Student: How does a nanobody grip a surface crowded with glutamates, lysines and arginine, with only scattered hydrophobic side chains between them? That is the problem posed by this site on a DUF2087 domain-containing protein from Proteinivorax.

The target sequence is MNEIFETTQAQQEKIIKNYFEENEKLKLKQMPAKQKRKAVILKRIAEEFNPDSKYTEKEVNDLIENIYPDYVTIRRYLIEFGFMERTKDGSKYWIKR

The starting nanobody is QVQLVESGGGLVQVGGSLRLSCVVSGSISSVNNMGWYRQAPGKRREMVADIRGTGIIFYAGSVKGRFTISRDNAKKTSYLQMNNVKPEDTGVYYCRLLVGFEYWGQGTQVTVSS

Tutor: Charged groups need polar partners when buried, while their carbon stems offer surface for packing. The structures and binding effects here are all computed, not measured. Numbering runs sequentially along each chain, not by an antibody scheme. I flag target residues as such; all others are the binder's. Each candidate edits the working design, the best so far, and replaces it only by doing better.

Student: Does leucine 98 to isoleucine, with tyrosine 103 to methionine, improve on the starting design?

Tutor: No, predicted binding declines sharply. In CDR3, Ile98 still rests against target Glu47, but Met103 has no hydroxyl to replace the tyrosine's hydrogen bonds to target Gln9 and Glu13. That loss probably contributes.

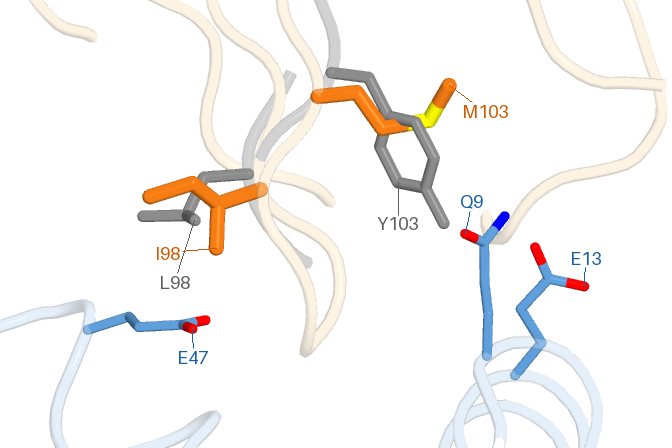
Leucine 98 to isoleucine and tyrosine 103 to methionine near target Gln9, Glu13 and Glu47, with old side chains gray, new ones orange and target residues blue. Here and below, any dashes link polar atoms that lie close in one sampled model; only those that persist from model to model count as bonds in the text.

Student: Is glycine 53 to phenylalanine, with tyrosine 103 to threonine, a help or a liability?

Tutor: A serious predicted liability, with no reliable placement of the binder. In CDR2, the Gly53 backbone normally hydrogen-bonds to target Glu48 and the backbone of target Leu26. A ring may not fit there, and threonine lacks tyrosine's reach.

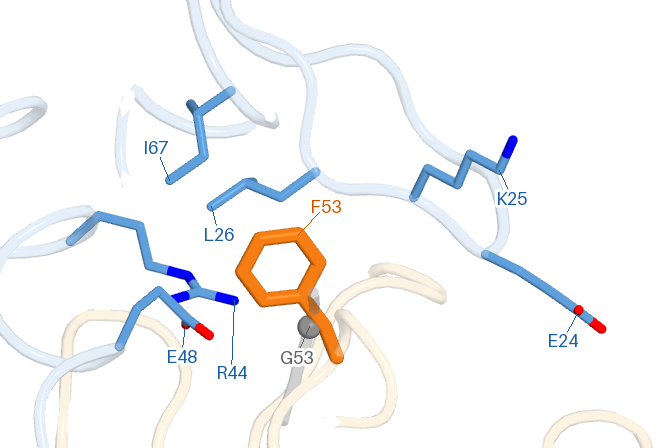
Glycine 53 to phenylalanine near target Leu26 and Glu48.

Student: Is binding preserved, improved or reduced by valine 99 to isoleucine and glycine 100 to isoleucine?

Tutor: Improved, the model predicts, so both enter the working design. Ile99 keeps valine's contact with target Ile16. Gly100 offered only backbone hydrogen bonds, to target Lys43 and Glu47. Ile100 keeps the latter and packs against target Ile16, Lys43 and Arg44, plausibly filling empty space.

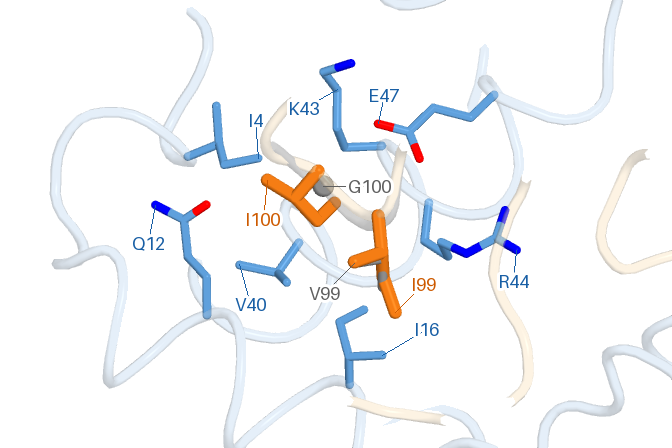
Valine 99 and glycine 100, each to isoleucine, near target Ile16, Lys43 and Arg44.

Student: Does the version with threonine 54 to serine and leucine 98 to valine bind better?

Tutor: No, much worse in the prediction. Ser54 still hydrogen-bonds to target Glu48 but, lacking threonine's methyl, stops packing on target Leu26 and Ile67. Neighboring Gly53 loses its hydrogen bonds, and the shorter Val98 hardly reaches target Glu47.

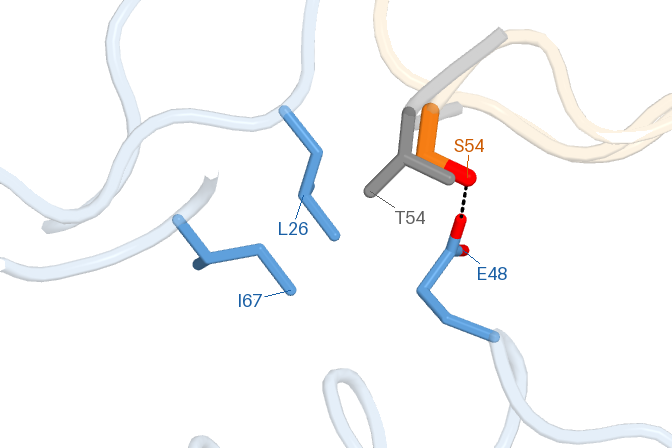
Threonine 54 to serine near target Leu26, Glu48 and Ile67.

Student: Do glycine 55 to proline and phenylalanine 58 to methionine help or hurt?

Tutor: They are predicted to hurt badly. Met58 keeps the contact with target Asn50 and adds target Asp52. But position 55 loses its faint touch on target Lys25, Thr54 drops a hydrogen bond to target Glu48, and Ile56 leaves target Leu63. Rigid proline may distort CDR2.

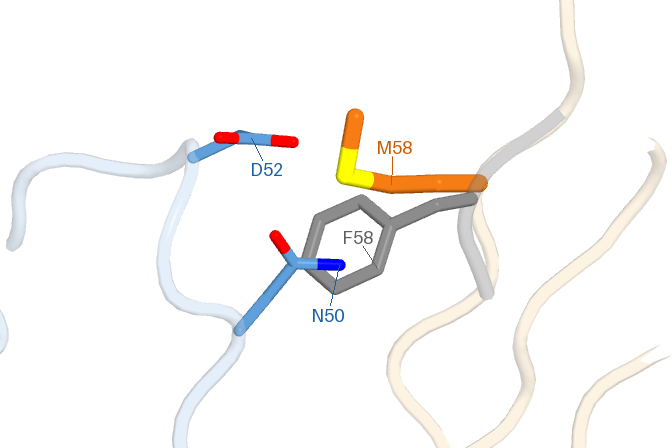
Phenylalanine 58 to methionine near target Asn50 and Asp52, with the old binder laid onto the new pose.

Student: What happens to binding with isoleucine 56 to asparagine and isoleucine 100 to glycine?

Tutor: Predicted binding is reduced. Polar Asn56 only grazes target Leu63, where isoleucine packed, and Gly100 gives up the packing on target Ile16, Lys43 and Arg44. Both remove hydrophobic contact, so either could be responsible.

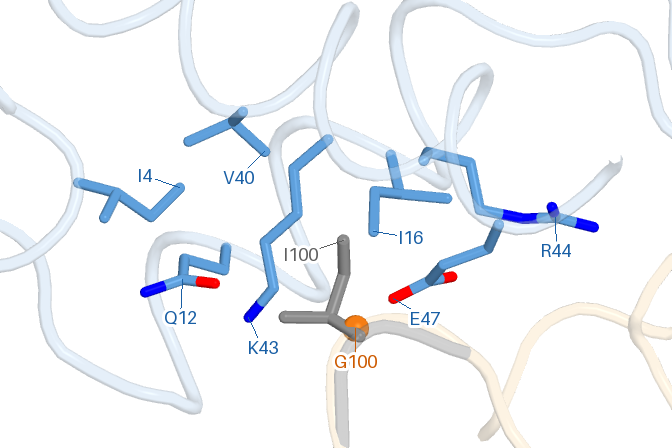
Isoleucine 100 to glycine near target Ile16, Lys43 and Arg44.

Student: Does arginine 52 to glutamate, with isoleucine 56 to methionine, beat the working design?

Tutor: No, predicted binding falls steeply, and no trustworthy pose emerges. Arg52 hydrogen-bonded to the backbone of target Glu47 and lay against target Glu48. Glutamate cannot donate that bond and probably repels those acids. Whether Met56 suits target Leu63 remains unknown.

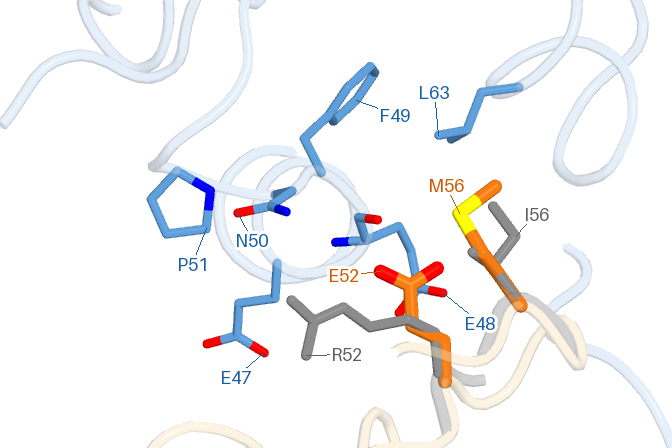
Arginine 52 to glutamate and isoleucine 56 to methionine, laid onto the earlier pose near target Glu47, Glu48 and Leu63.

Student: Are leucine 98 to tyrosine and isoleucine 99 to phenylalanine assets or liabilities?

Tutor: Together, a large predicted liability. The rings keep the contacts with target Glu47 and Ile16, and Phe99 adds target Glu13. Yet Asn33 in CDR1 loses its hydrogen bonds to target Glu47 and Glu48, so the bulk may displace the neighboring loop.

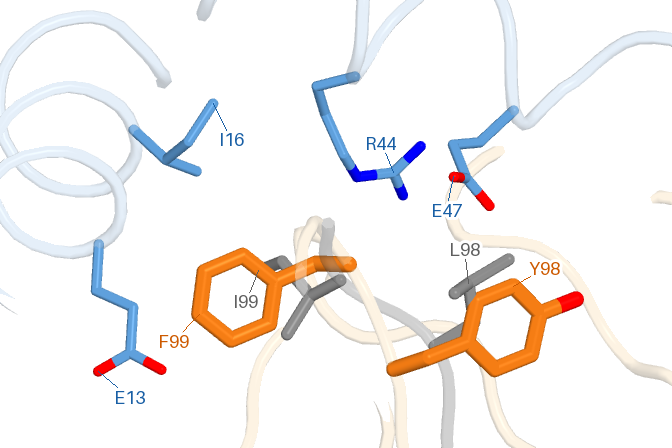
Leucine 98 to tyrosine and isoleucine 99 to phenylalanine near target Glu13, Ile16 and Glu47.

Student: Is binding kept, raised or lowered by glycine 53 to serine and isoleucine 56 to leucine?

Tutor: Greatly lowered in the model, which finds no convincing arrangement. Even serine may crowd the close approach of Gly53 to target Leu26 and Glu48, though reshaping the side chain facing target Leu63 could also matter.

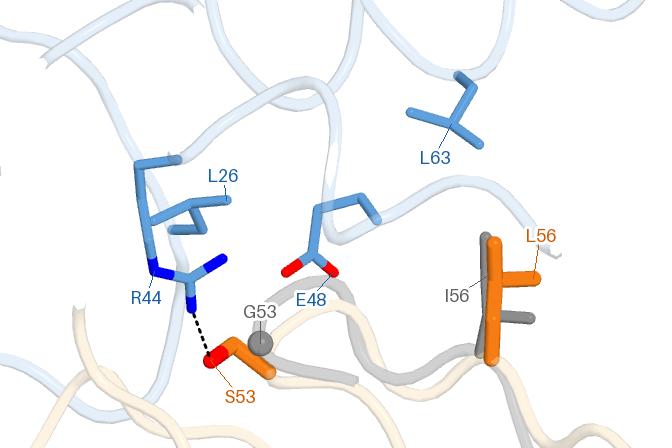
Glycine 53 to serine and isoleucine 56 to leucine near target Leu26, Glu48 and Leu63.

Student: Is the version with glycine 55 to aspartate and phenylalanine 58 to asparagine an improvement?

Tutor: No, expected binding drops heavily, and the pose is too uncertain to read. The pair removes the ring that lay against target Asn50 and a glycine that may let CDR2 turn.

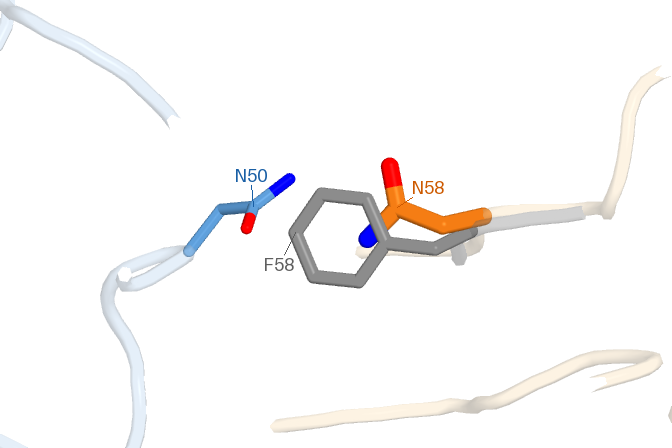
Phenylalanine 58 to asparagine, laid onto the earlier pose near target Asn50.

Student: Does asparagine 33 to histidine, with isoleucine 56 to phenylalanine, help or hinder?

Tutor: It hinders predicted binding. Asparagine's amide both donates and accepts, hydrogen-bonding to target Arg44, Glu48 and the Glu47 backbone; histidine merely brushes them. Phe56, though larger, loses steady contact with target Leu63.

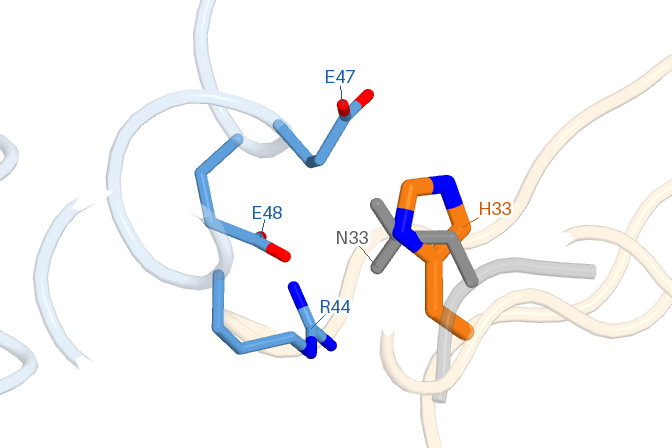
Asparagine 33 to histidine near target Arg44, Glu47 and Glu48.

Student: How does binding respond to serine 27 to glycine and glycine 53 to leucine?

Tutor: It is strongly reduced in the prediction. Position 27 loses only a glancing contact with target Lys17. Leu53 packs on target Glu24, Lys25 and Leu26, but glycine's backbone hydrogen bonds vanish and Thr54 leaves target Ile67. The new packing seems a poor trade.

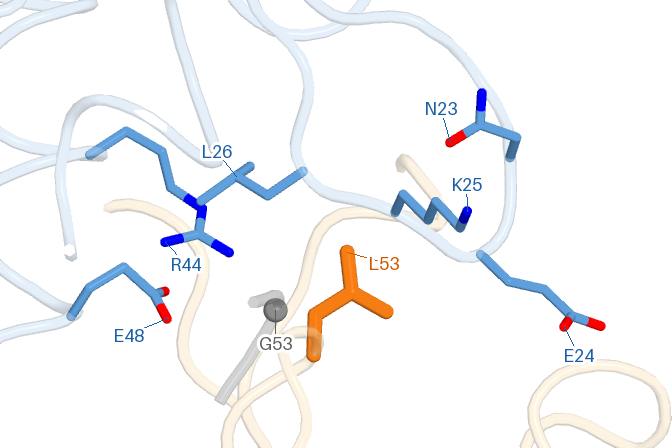
Glycine 53 to leucine near target Glu24, Lys25, Leu26 and Glu48.

Student: Does asparagine 33 to valine, with isoleucine 56 to proline, improve on the working design?

Tutor: No, computed binding declines markedly, without a dependable pose. Valine's side chain cannot hydrogen-bond to target Arg44 or Glu48, and proline may bend CDR2 away from target Leu63.

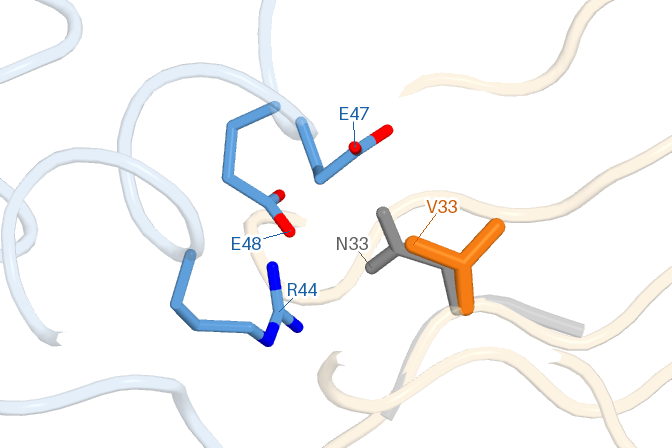
Asparagine 33 to valine near target Arg44, Glu47 and Glu48.

Student: Is serine 30 to threonine, with leucine 98 to glycine, a gain or a liability?

Tutor: A major predicted liability. Thr30, like serine, only skims target Glu22. Gly98 gives up leucine's packing on target Glu47, and Asn33 loses its bond to target Glu48, suggesting that leucine supports that network.

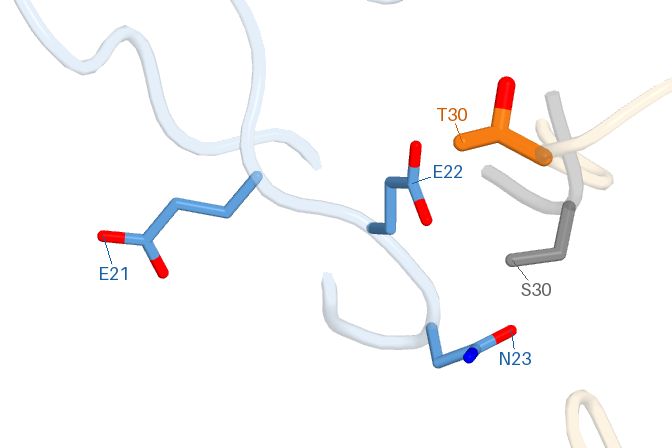
Serine 30 to threonine near target Glu21, Glu22 and Asn23.

Student: Is binding preserved, improved or reduced after isoleucine 28 to tyrosine and asparagine 32 to aspartate?

Tutor: Reduced, by prediction. Neither residue at 28 holds the target steadily, and Asp32 stays at the fringe of target Arg44 without forming a salt bridge. Ile99 slips off target Ile16, but the contacts don't clearly explain the result.

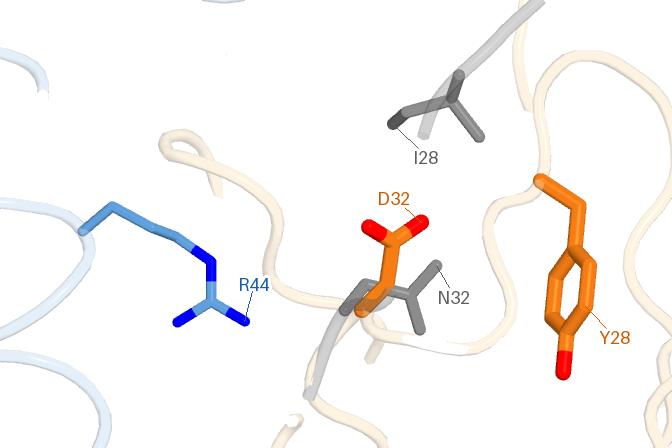
Isoleucine 28 to tyrosine and asparagine 32 to aspartate, with target Arg44.

Student: Does the version with serine 30 to arginine and isoleucine 100 to leucine bind better?

Tutor: Yes, predicted binding improves, and both join the working design. Leu100 keeps isoleucine's contacts, adds packing on target Gln12 and restores the backbone hydrogen bond to target Lys43. Arg30, like serine, barely meets target Glu22, though its charge may suit that acidic loop. Neither edit can take sole credit.

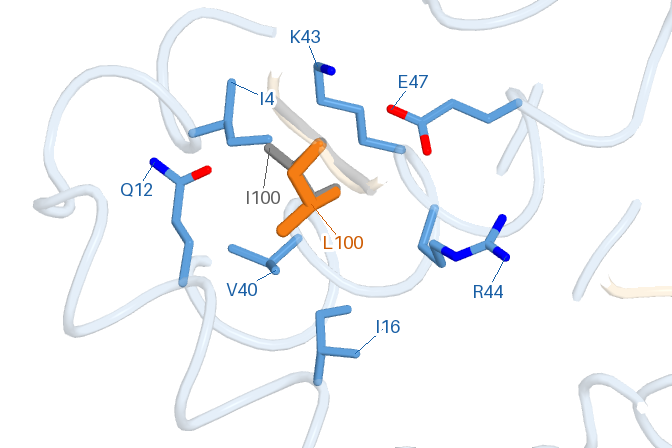
Isoleucine 100 to leucine near target Gln12, Ile16, Lys43 and Arg44.

Student: Do leucine 98 to methionine and leucine 100 to alanine help or hurt?

Tutor: They hurt predicted binding severely. Met98 still lies against target Glu47, but Ala100 loses that residue's hydrogen bond and the packing on target Ile16, Lys43 and Arg44. A new salt bridge from Arg96 to target Glu47 apparently cannot compensate.

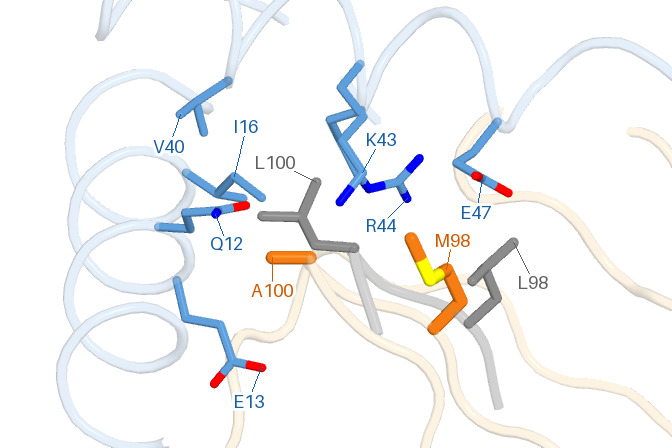
Leucine 98 to methionine and leucine 100 to alanine near target Ile16, Lys43, Arg44 and Glu47.

Student: Which design comes out best overall?

Tutor: The one carrying serine 30 to arginine, valine 99 to isoleucine and glycine 100 to leucine. It is predicted to bind far better than the start, with moderate confidence in its interface.

Its sequence is QVQLVESGGGLVQVGGSLRLSCVVSGSISRVNNMGWYRQAPGKRREMVADIRGTGIIFYAGSVKGRFTISRDNAKKTSYLQMNNVKPEDTGVYYCRLLILFEYWGQGTQVTVSS

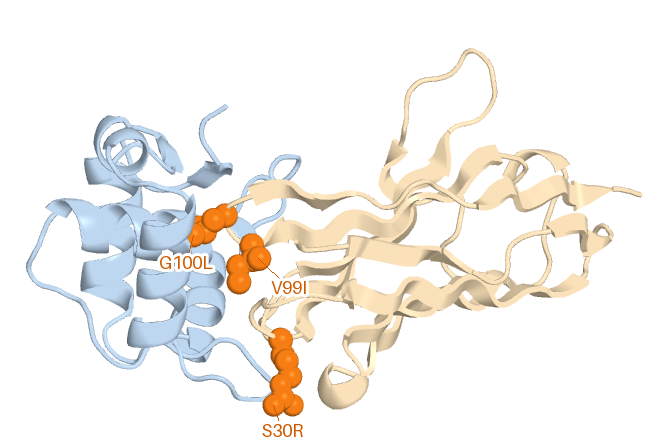
The final complex, with the target pale blue, the binder pale orange and the side chains that differ from the start as orange spheres.

Student: So what does this target want from a binder?

Tutor: The predictions favor aliphatic packing beside precisely placed hydrogen bonds, though paired edits make each position's role an inference. In CDR3, they favor Leu98 against target Glu47, Ile99 against target Ile16, a leucine-sized residue at 100 against target Ile16, Lys43 and Arg44, and Tyr103 reaching target Gln9. Around target Glu48, they favor the amide of Asn33, positive Arg52, the unobstructed backbone of Gly53, and Thr54 with both hydroxyl and methyl. Gly55 is best kept, with Ile56 on target Leu63 and Phe58 on target Asn50. They argue against any side chain at 53, an acid at 52, prolines in CDR2, rings at 98 and 99, and shrinking 98 or 100.